Minibinder design against a Sphingomonas DUF3617 family protein

The target was a DUF3617 family protein from Sphingomonas, with the sequence: MMRFALPFRFLAIVPAAFAAGAASLPSALSGSGEWQVSTNATGTGGSRHCLADAAILTQWEHRRAQCTRVVLTGTQDRADVQYSCSNGGFGNSKVHVLTPRSVRIETQGIADGLPFGYTIHARRTGNCPVVKR

The starting binder was: ELNFRLKKAEKDDGTEYYQLDKSDGSTYELYPYYDEEKGKNRLYYYDDDKNKKYLTKDDFEDFIR

Every structure and binding outcome described here was predicted by computation, not measured.

The first candidate carried F to L at position 60 and I to Q at position 64, which together were predicted to be neutral for binding. Both sit in the binder's helix. The smaller L60 kept the packing on target G88 and F90 but lost G89, while polar Q64 left F90 and only grazed target Q82 and S84. The starting design stayed as the reference, the best design so far.

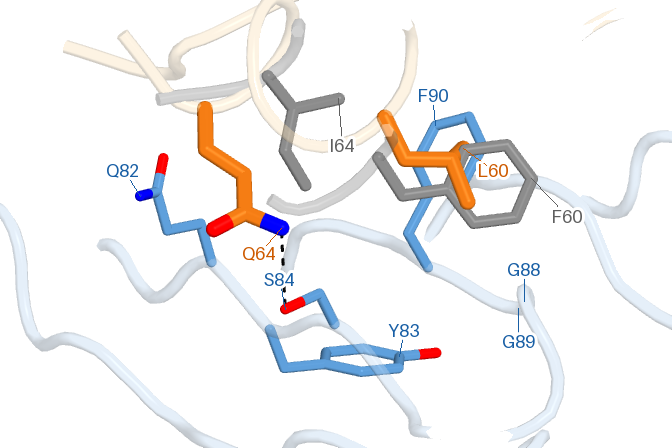
Positions 60 (F to L) and 64 (I to Q) near target Q82, S84, G88 and F90, with old side chains gray, new ones orange and target residues blue. The close-ups each come from a single predicted structure, whose polar contacts are dashed; some don't hold up in repeat predictions, and the text doesn't count them.

With L to E at position 43, the candidate behaved as a compromised binder in the prediction. L43, in the binder's fourth strand, had packed against target I110, and the variant could not be placed reliably on the target. A charged carboxylate is probably a poor partner for that hydrocarbon side chain. The swap was dropped.

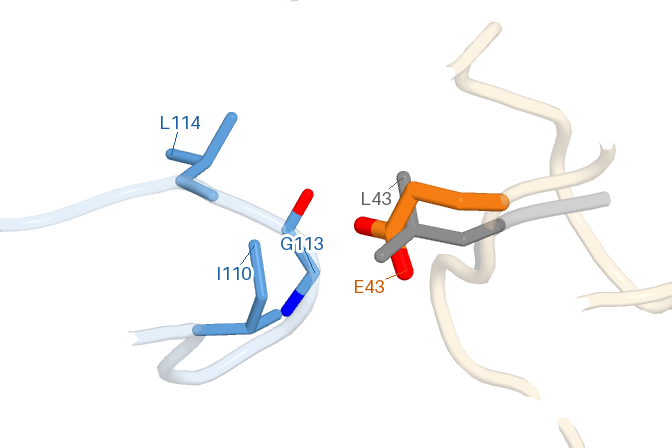
L to E at position 43, beside target I110, G113 and L114.

D to T at position 21 and F to I at position 63 were flagged for a possible affinity gain. Position 21, in the binder's second strand, made no lasting target contact with either residue. In the helix, F63 had made none either, but I63 packed against target F90. Binder L43 also reached target P115, and binder I64 gained a backbone hydrogen bond to target Q82. The added hydrophobic contact may have helped, though neither swap was tried alone. Both entered the reference.

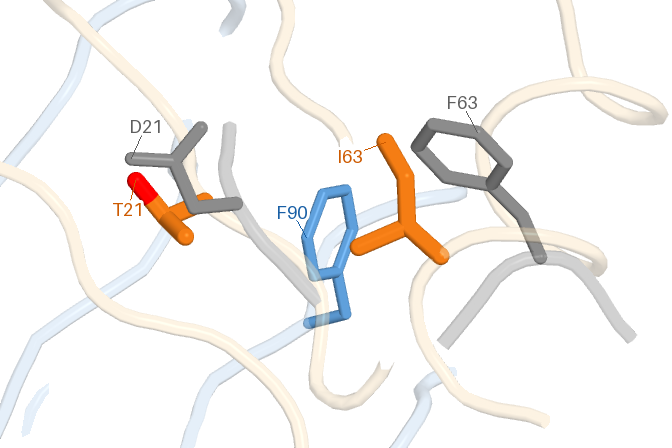
F to I at position 63 and D to T at position 21, shown with target F90.

N to Y at position 3 was expected to lower affinity for the target. N3, in the binder's N-terminal loop, had hydrogen-bonded to target Q82 and N92, whereas the tyrosine variant had no dependable bound structure. A small amide can both donate and accept hydrogen bonds at short range, which a bulky phenol probably could not reproduce here. N3 stayed.

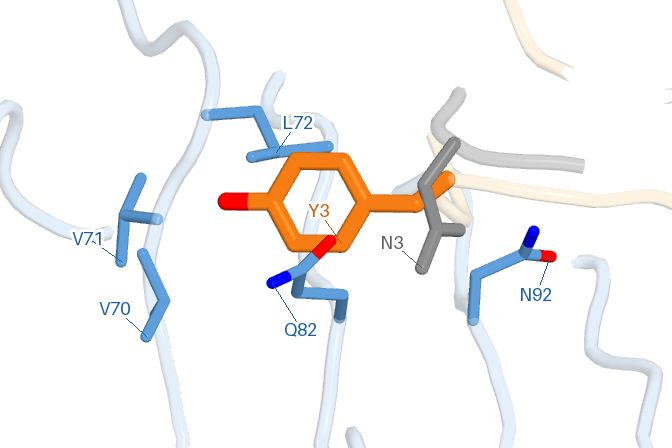
N to Y at position 3, overlaid on the earlier pose near target L72, Q82 and N92.

For binding, L to A at position 43 with I to Y at position 64 was predicted to be strongly detrimental. Binder L43 had rested on target I110, G113 and P115, and binder I64 on target F90, with a backbone hydrogen bond to Q82. The new complex could not be modelled with confidence. Alanine may have been too short to cover the hydrophobic patch, or tyrosine too large for its site. Neither was kept.

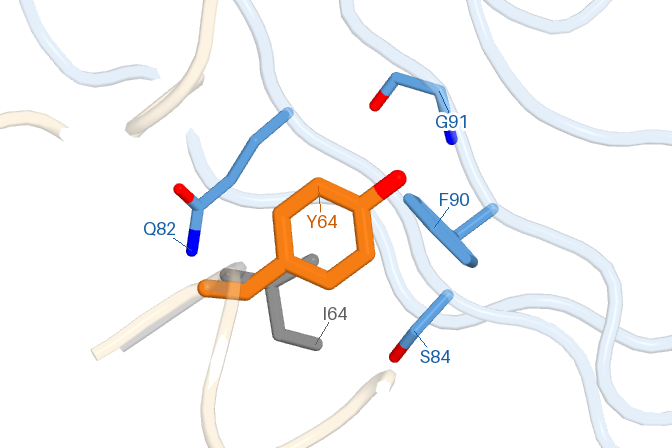
I to Y at position 64, overlaid on the earlier pose near target Q82, S84 and F90.

The candidate with S to D at position 23 was modelled as a severely compromised binder. S23 lay in a binder loop with no persistent target contact, yet the variant had no reliable placement. The contacts did not explain this loss, and the reference was unchanged.

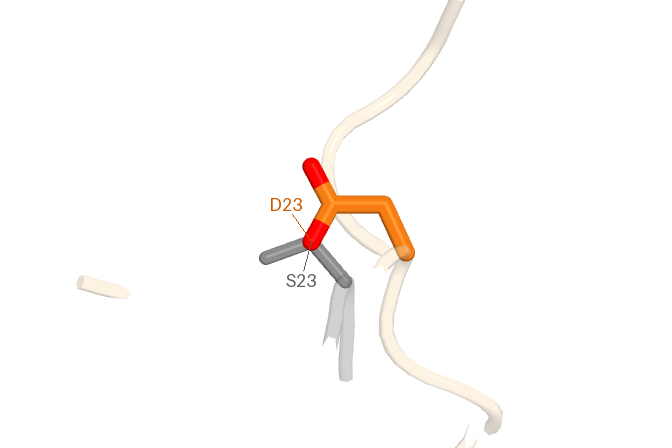
S to D at position 23, with no target residue close enough to be drawn.

E to Y at position 1 and F to V at position 4 drew a flag for a possible large affinity loss. Binder E1 had made a backbone hydrogen bond to target D80. F4, in the binder's first strand, had lain across target F90, G91, N92, Q108 and G109 and hydrogen-bonded to N92 through its backbone. No convincing complex emerged. Glycines leave a flat surface that suits an aromatic ring, so the smaller valine was a plausible cause, but it was not isolated. Both swaps were discarded.

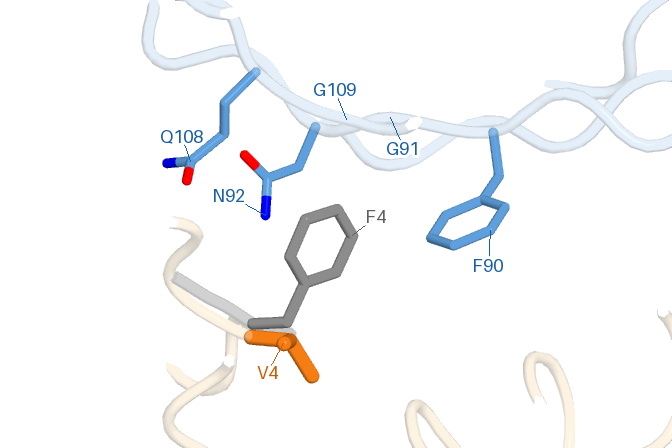
F to V at position 4, overlaid on the earlier pose against target F90, G91, N92, Q108 and G109.

L to I at position 6 with D to A at position 59 was expected to raise affinity. In the binder's first strand, I6 kept the backbone hydrogen bond to target Q108 and the packing on G109, and added F90. Branching next to the backbone suits a strand, which may have helped, while helix position 59 stayed out of steady contact. The pose shifted: binder F4 traded packing on target Q108 and G109 for a backbone hydrogen bond to Q108, binder L55 met target F90, and binder K57 hydrogen-bonded to target T68. The pair was carried forward.

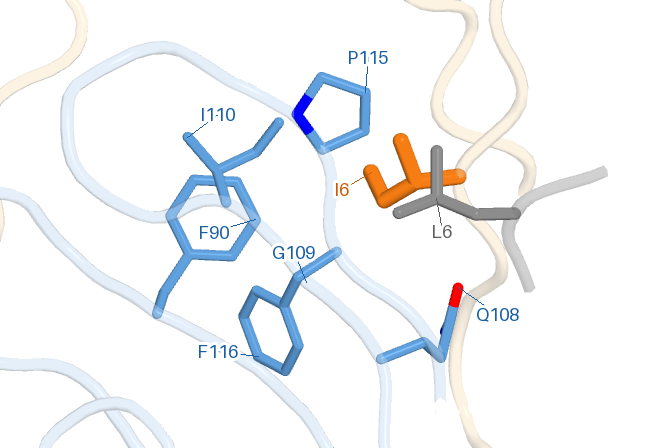
L to I at position 6, among target F90, Q108, G109 and I110.

As far as binding went, I to Q at position 6 with E to S at position 61 was predicted to be highly detrimental. Binder Q6 left target F90, G109 and Q108 for P115 and F116, and the hydrogen bond from helix position 61 moved from target S84 to Q82. The binder settled in a different pose, its L2 leaving target N92 and K94 for E106 and G117. Losing a hydrophobic anchor at position 6 may have let it slide, although either swap could have contributed. The reference stood.

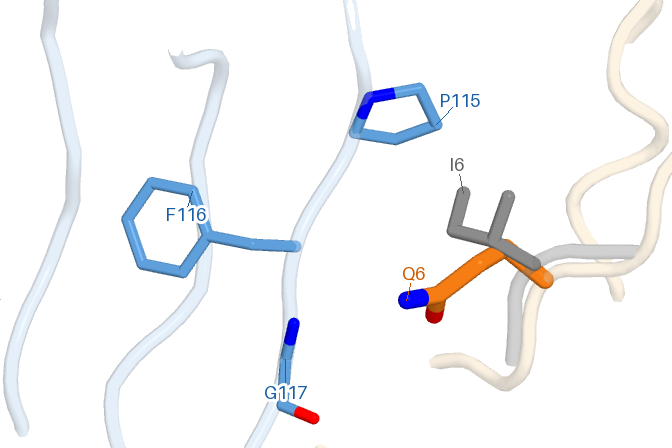
I to Q at position 6 near target P115, F116 and G117, with the earlier binder overlaid on the new pose.

The candidate with E to D at position 1 and P to Q at position 32 behaved as a badly compromised binder in the model. Binder E1 had only brushed target D80 and K94, and P32, in the binder's third strand, had no steady contact. These sparse contacts did not account for the lack of a reliable complex. The pair was set aside.

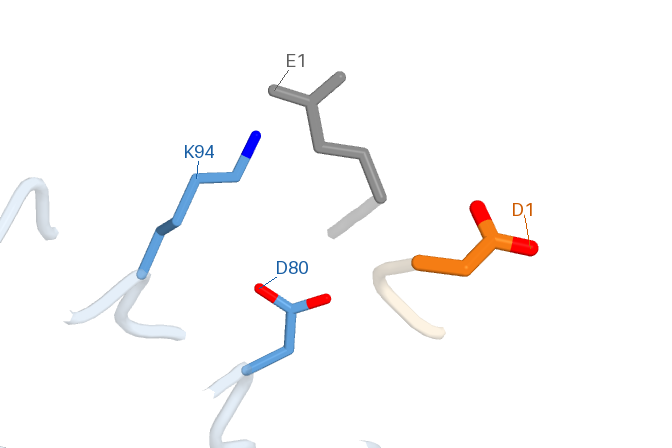
E to D at position 1, near target D80 and K94.

L to F at position 2 and K to V at position 57 were flagged for a possible steep drop in affinity. Binder L2 had lain against target N92, S93 and K94. From the helix, K57 had hydrogen-bonded to target T68 and packed along S84 and C85. The variant's placement was uncertain. Valine lacks both the reach and the amino group of lysine, though the larger ring at position 2 could also have been responsible. Neither swap was adopted.

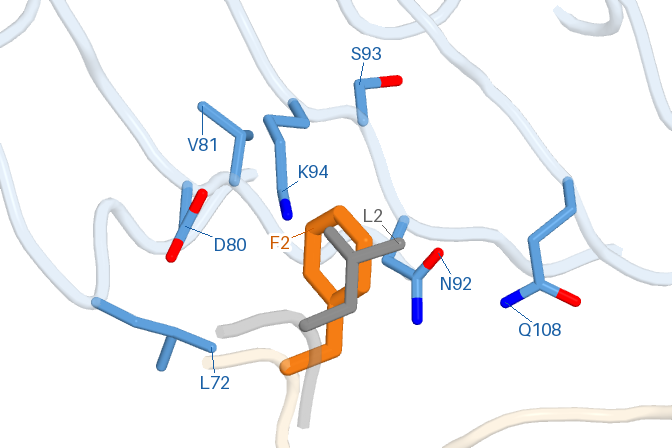
L to F at position 2, near target N92, S93 and K94.

L to I at position 30 with E to D at position 61 was expected to lower affinity sharply. In the binder's third strand, I30 lost the faint contact L30 had with target F90. Binder D61 still hydrogen-bonded to target S84, but binder F4 lost its backbone hydrogen bond to target Q108. The shorter acid or the altered strand packing may have nudged the binder, although such small changes explained the size of the loss poorly. The reference was retained.

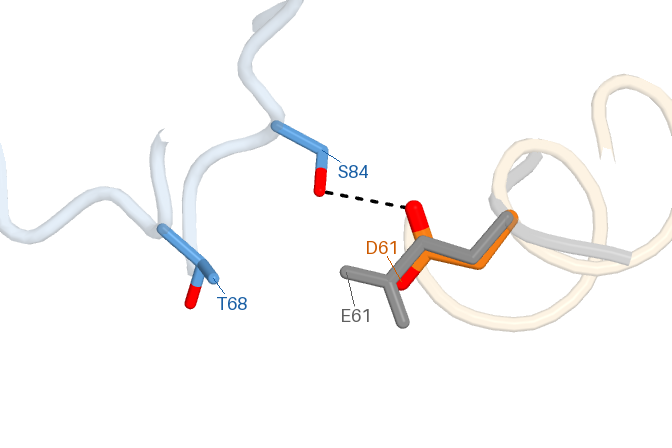
E to D at position 61, beside target T68 and S84.

On its own, E to D at position 1 was predicted to be beneficial for binding. Binder D1 only grazed target K94, where E1 had grazed D80 as well, and binder I6 gained packing on target I110. Drawing a negative charge back from D80 may have helped, but these contacts were marginal. The result suggested that the earlier loss with this swap involved P to Q at position 32. D1 joined the reference.

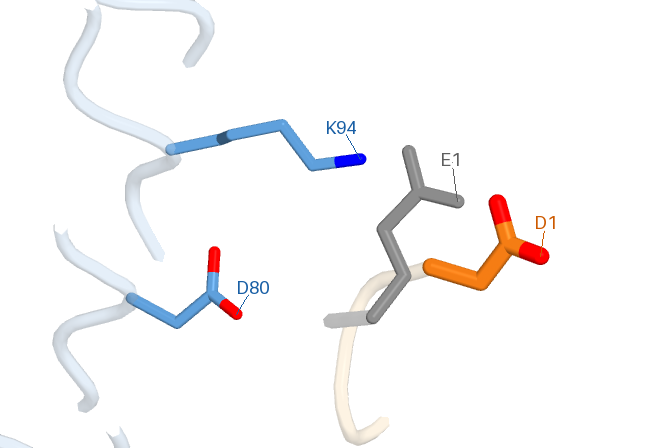
E to D at position 1, shown with target D80 and K94.

With R to P at position 42 and L to Y at position 55, the candidate was modelled as a heavily compromised binder. Binder R42 had made only glancing contact with target N87, while the loop residue L55 had packed against target F90. No trustworthy pose was found. Proline lacks a backbone NH and may have disrupted the binder's fourth strand, or tyrosine may have crowded F90. Both were dropped.

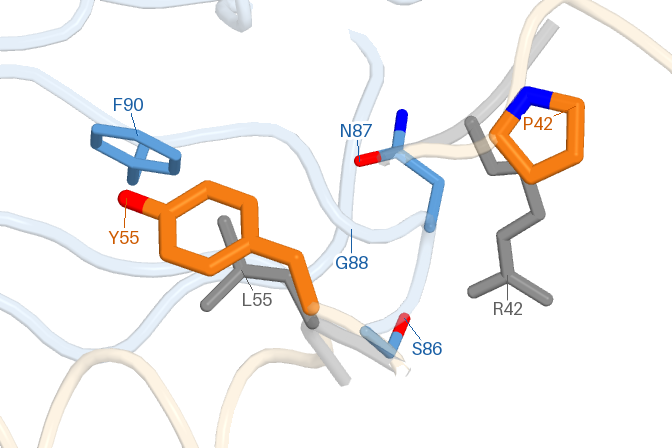
L to Y at position 55 and R to P at position 42, overlaid on the earlier pose near target N87 and F90.

Y to G at position 18 and K to M at position 57 were flagged for a possible major affinity loss. Y18, in the binder's second strand, had covered target I110, L114 and P115, and binder K57 had supplied the hydrogen bond to target T68. The variant could not be positioned with confidence. Glycine removes the ring entirely, and methionine is long but cannot donate that bond, so either could have mattered. The reference did not change.

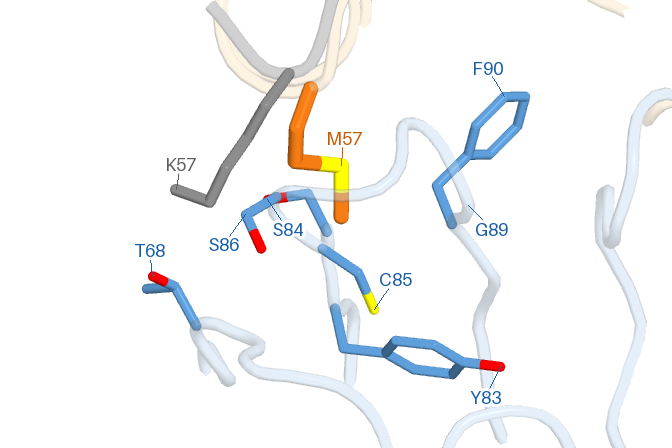
K to M at position 57, overlaid on the earlier pose near target T68, S84 and C85.

L to E at position 2 with S to T at position 26 was expected to raise affinity. Binder L2 had packed on target N92, K94 and Q108. E2 instead made a backbone hydrogen bond to target Q82, and binder F4 gained packing there too. T26, in the binder's third strand, had no steady target contact, like S26 before it. A polar residue may have let the N-terminal loop settle differently, though the two swaps were not separated. Both passed into the reference.

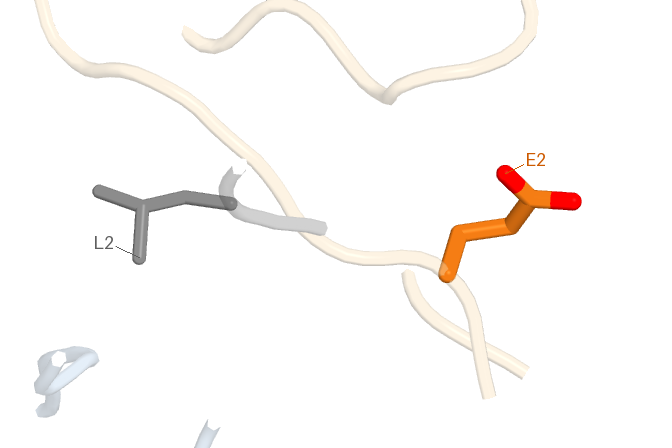
L to E at position 2, with the earlier binder overlaid on the new pose and no target residue close enough to be drawn.

For binding, Q to Y at position 19 with N to Y at position 41 was predicted to be detrimental. Position 19, in the binder's second strand, had no lasting target contact either way, and binder Y41 merely skimmed target D112 and G113, as N41 had. The rings added no packing on the target, and the contacts left the loss unexplained. Neither was kept.

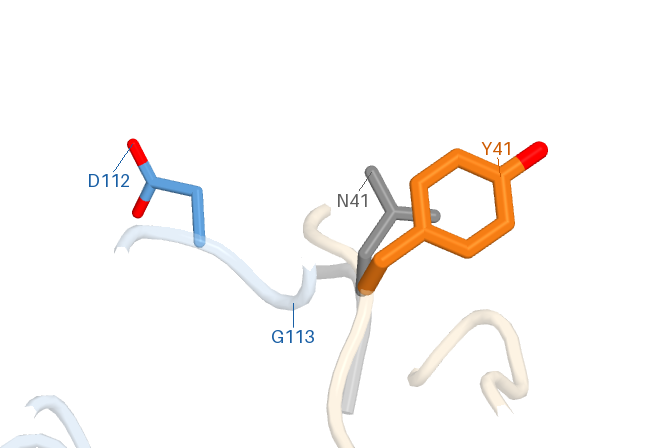
N to Y at position 41, beside target D112 and G113.

The best design overall thus carried D1, E2, I6, T21, T26, A59 and I63. It was predicted to bind far better than the start, with a confidently modelled interface.

Its sequence was: DENFRIKKAEKDDGTEYYQLTKSDGTTYELYPYYDEEKGKNRLYYYDDDKNKKYLTKDAFEDIIR

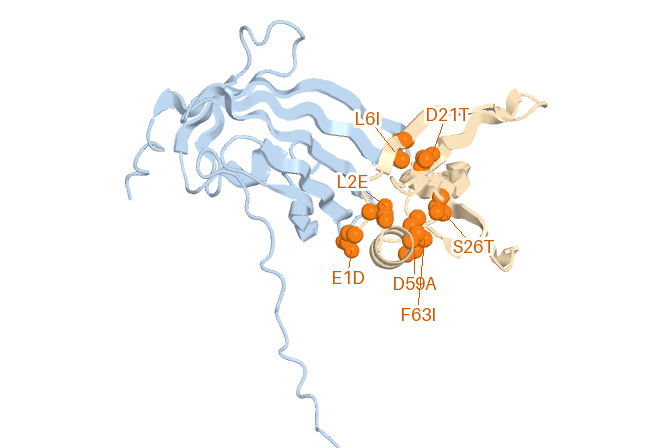
The final complex, with the target pale blue, the binder pale orange and side chains that differ from the start shown as orange spheres.

The predictions favored a binder that surrounded target F90 with hydrophobic side chains, here F4, I6, L20, L55 and F60. The binder's first strand carried much of the interface, with an aromatic ring at position 4, an aliphatic group at position 6 and backbone hydrogen bonds to target N92 and Q108. Binder Y18 and L43 covered the neighboring hydrophobic patch at target P115 and I110. Around this core, the favored polar contacts were a small amide at binder position 3 for target N92, lysine at 57 for target T68 and glutamate at 61 for target S84. Target Q82 was met by the backbone of binder E2 and the side chains of F4, F60 and I64.

The clearest changes to avoid, each tried alone, were a negative charge at binder position 43 or 23 and a bulky ring at position 3. Paired swaps also argued, less directly, against shrinking F4, Y18 or L43, making position 6 polar, replacing K57 or P32, shortening E61, enlarging L55 or I64, and putting proline at position 42.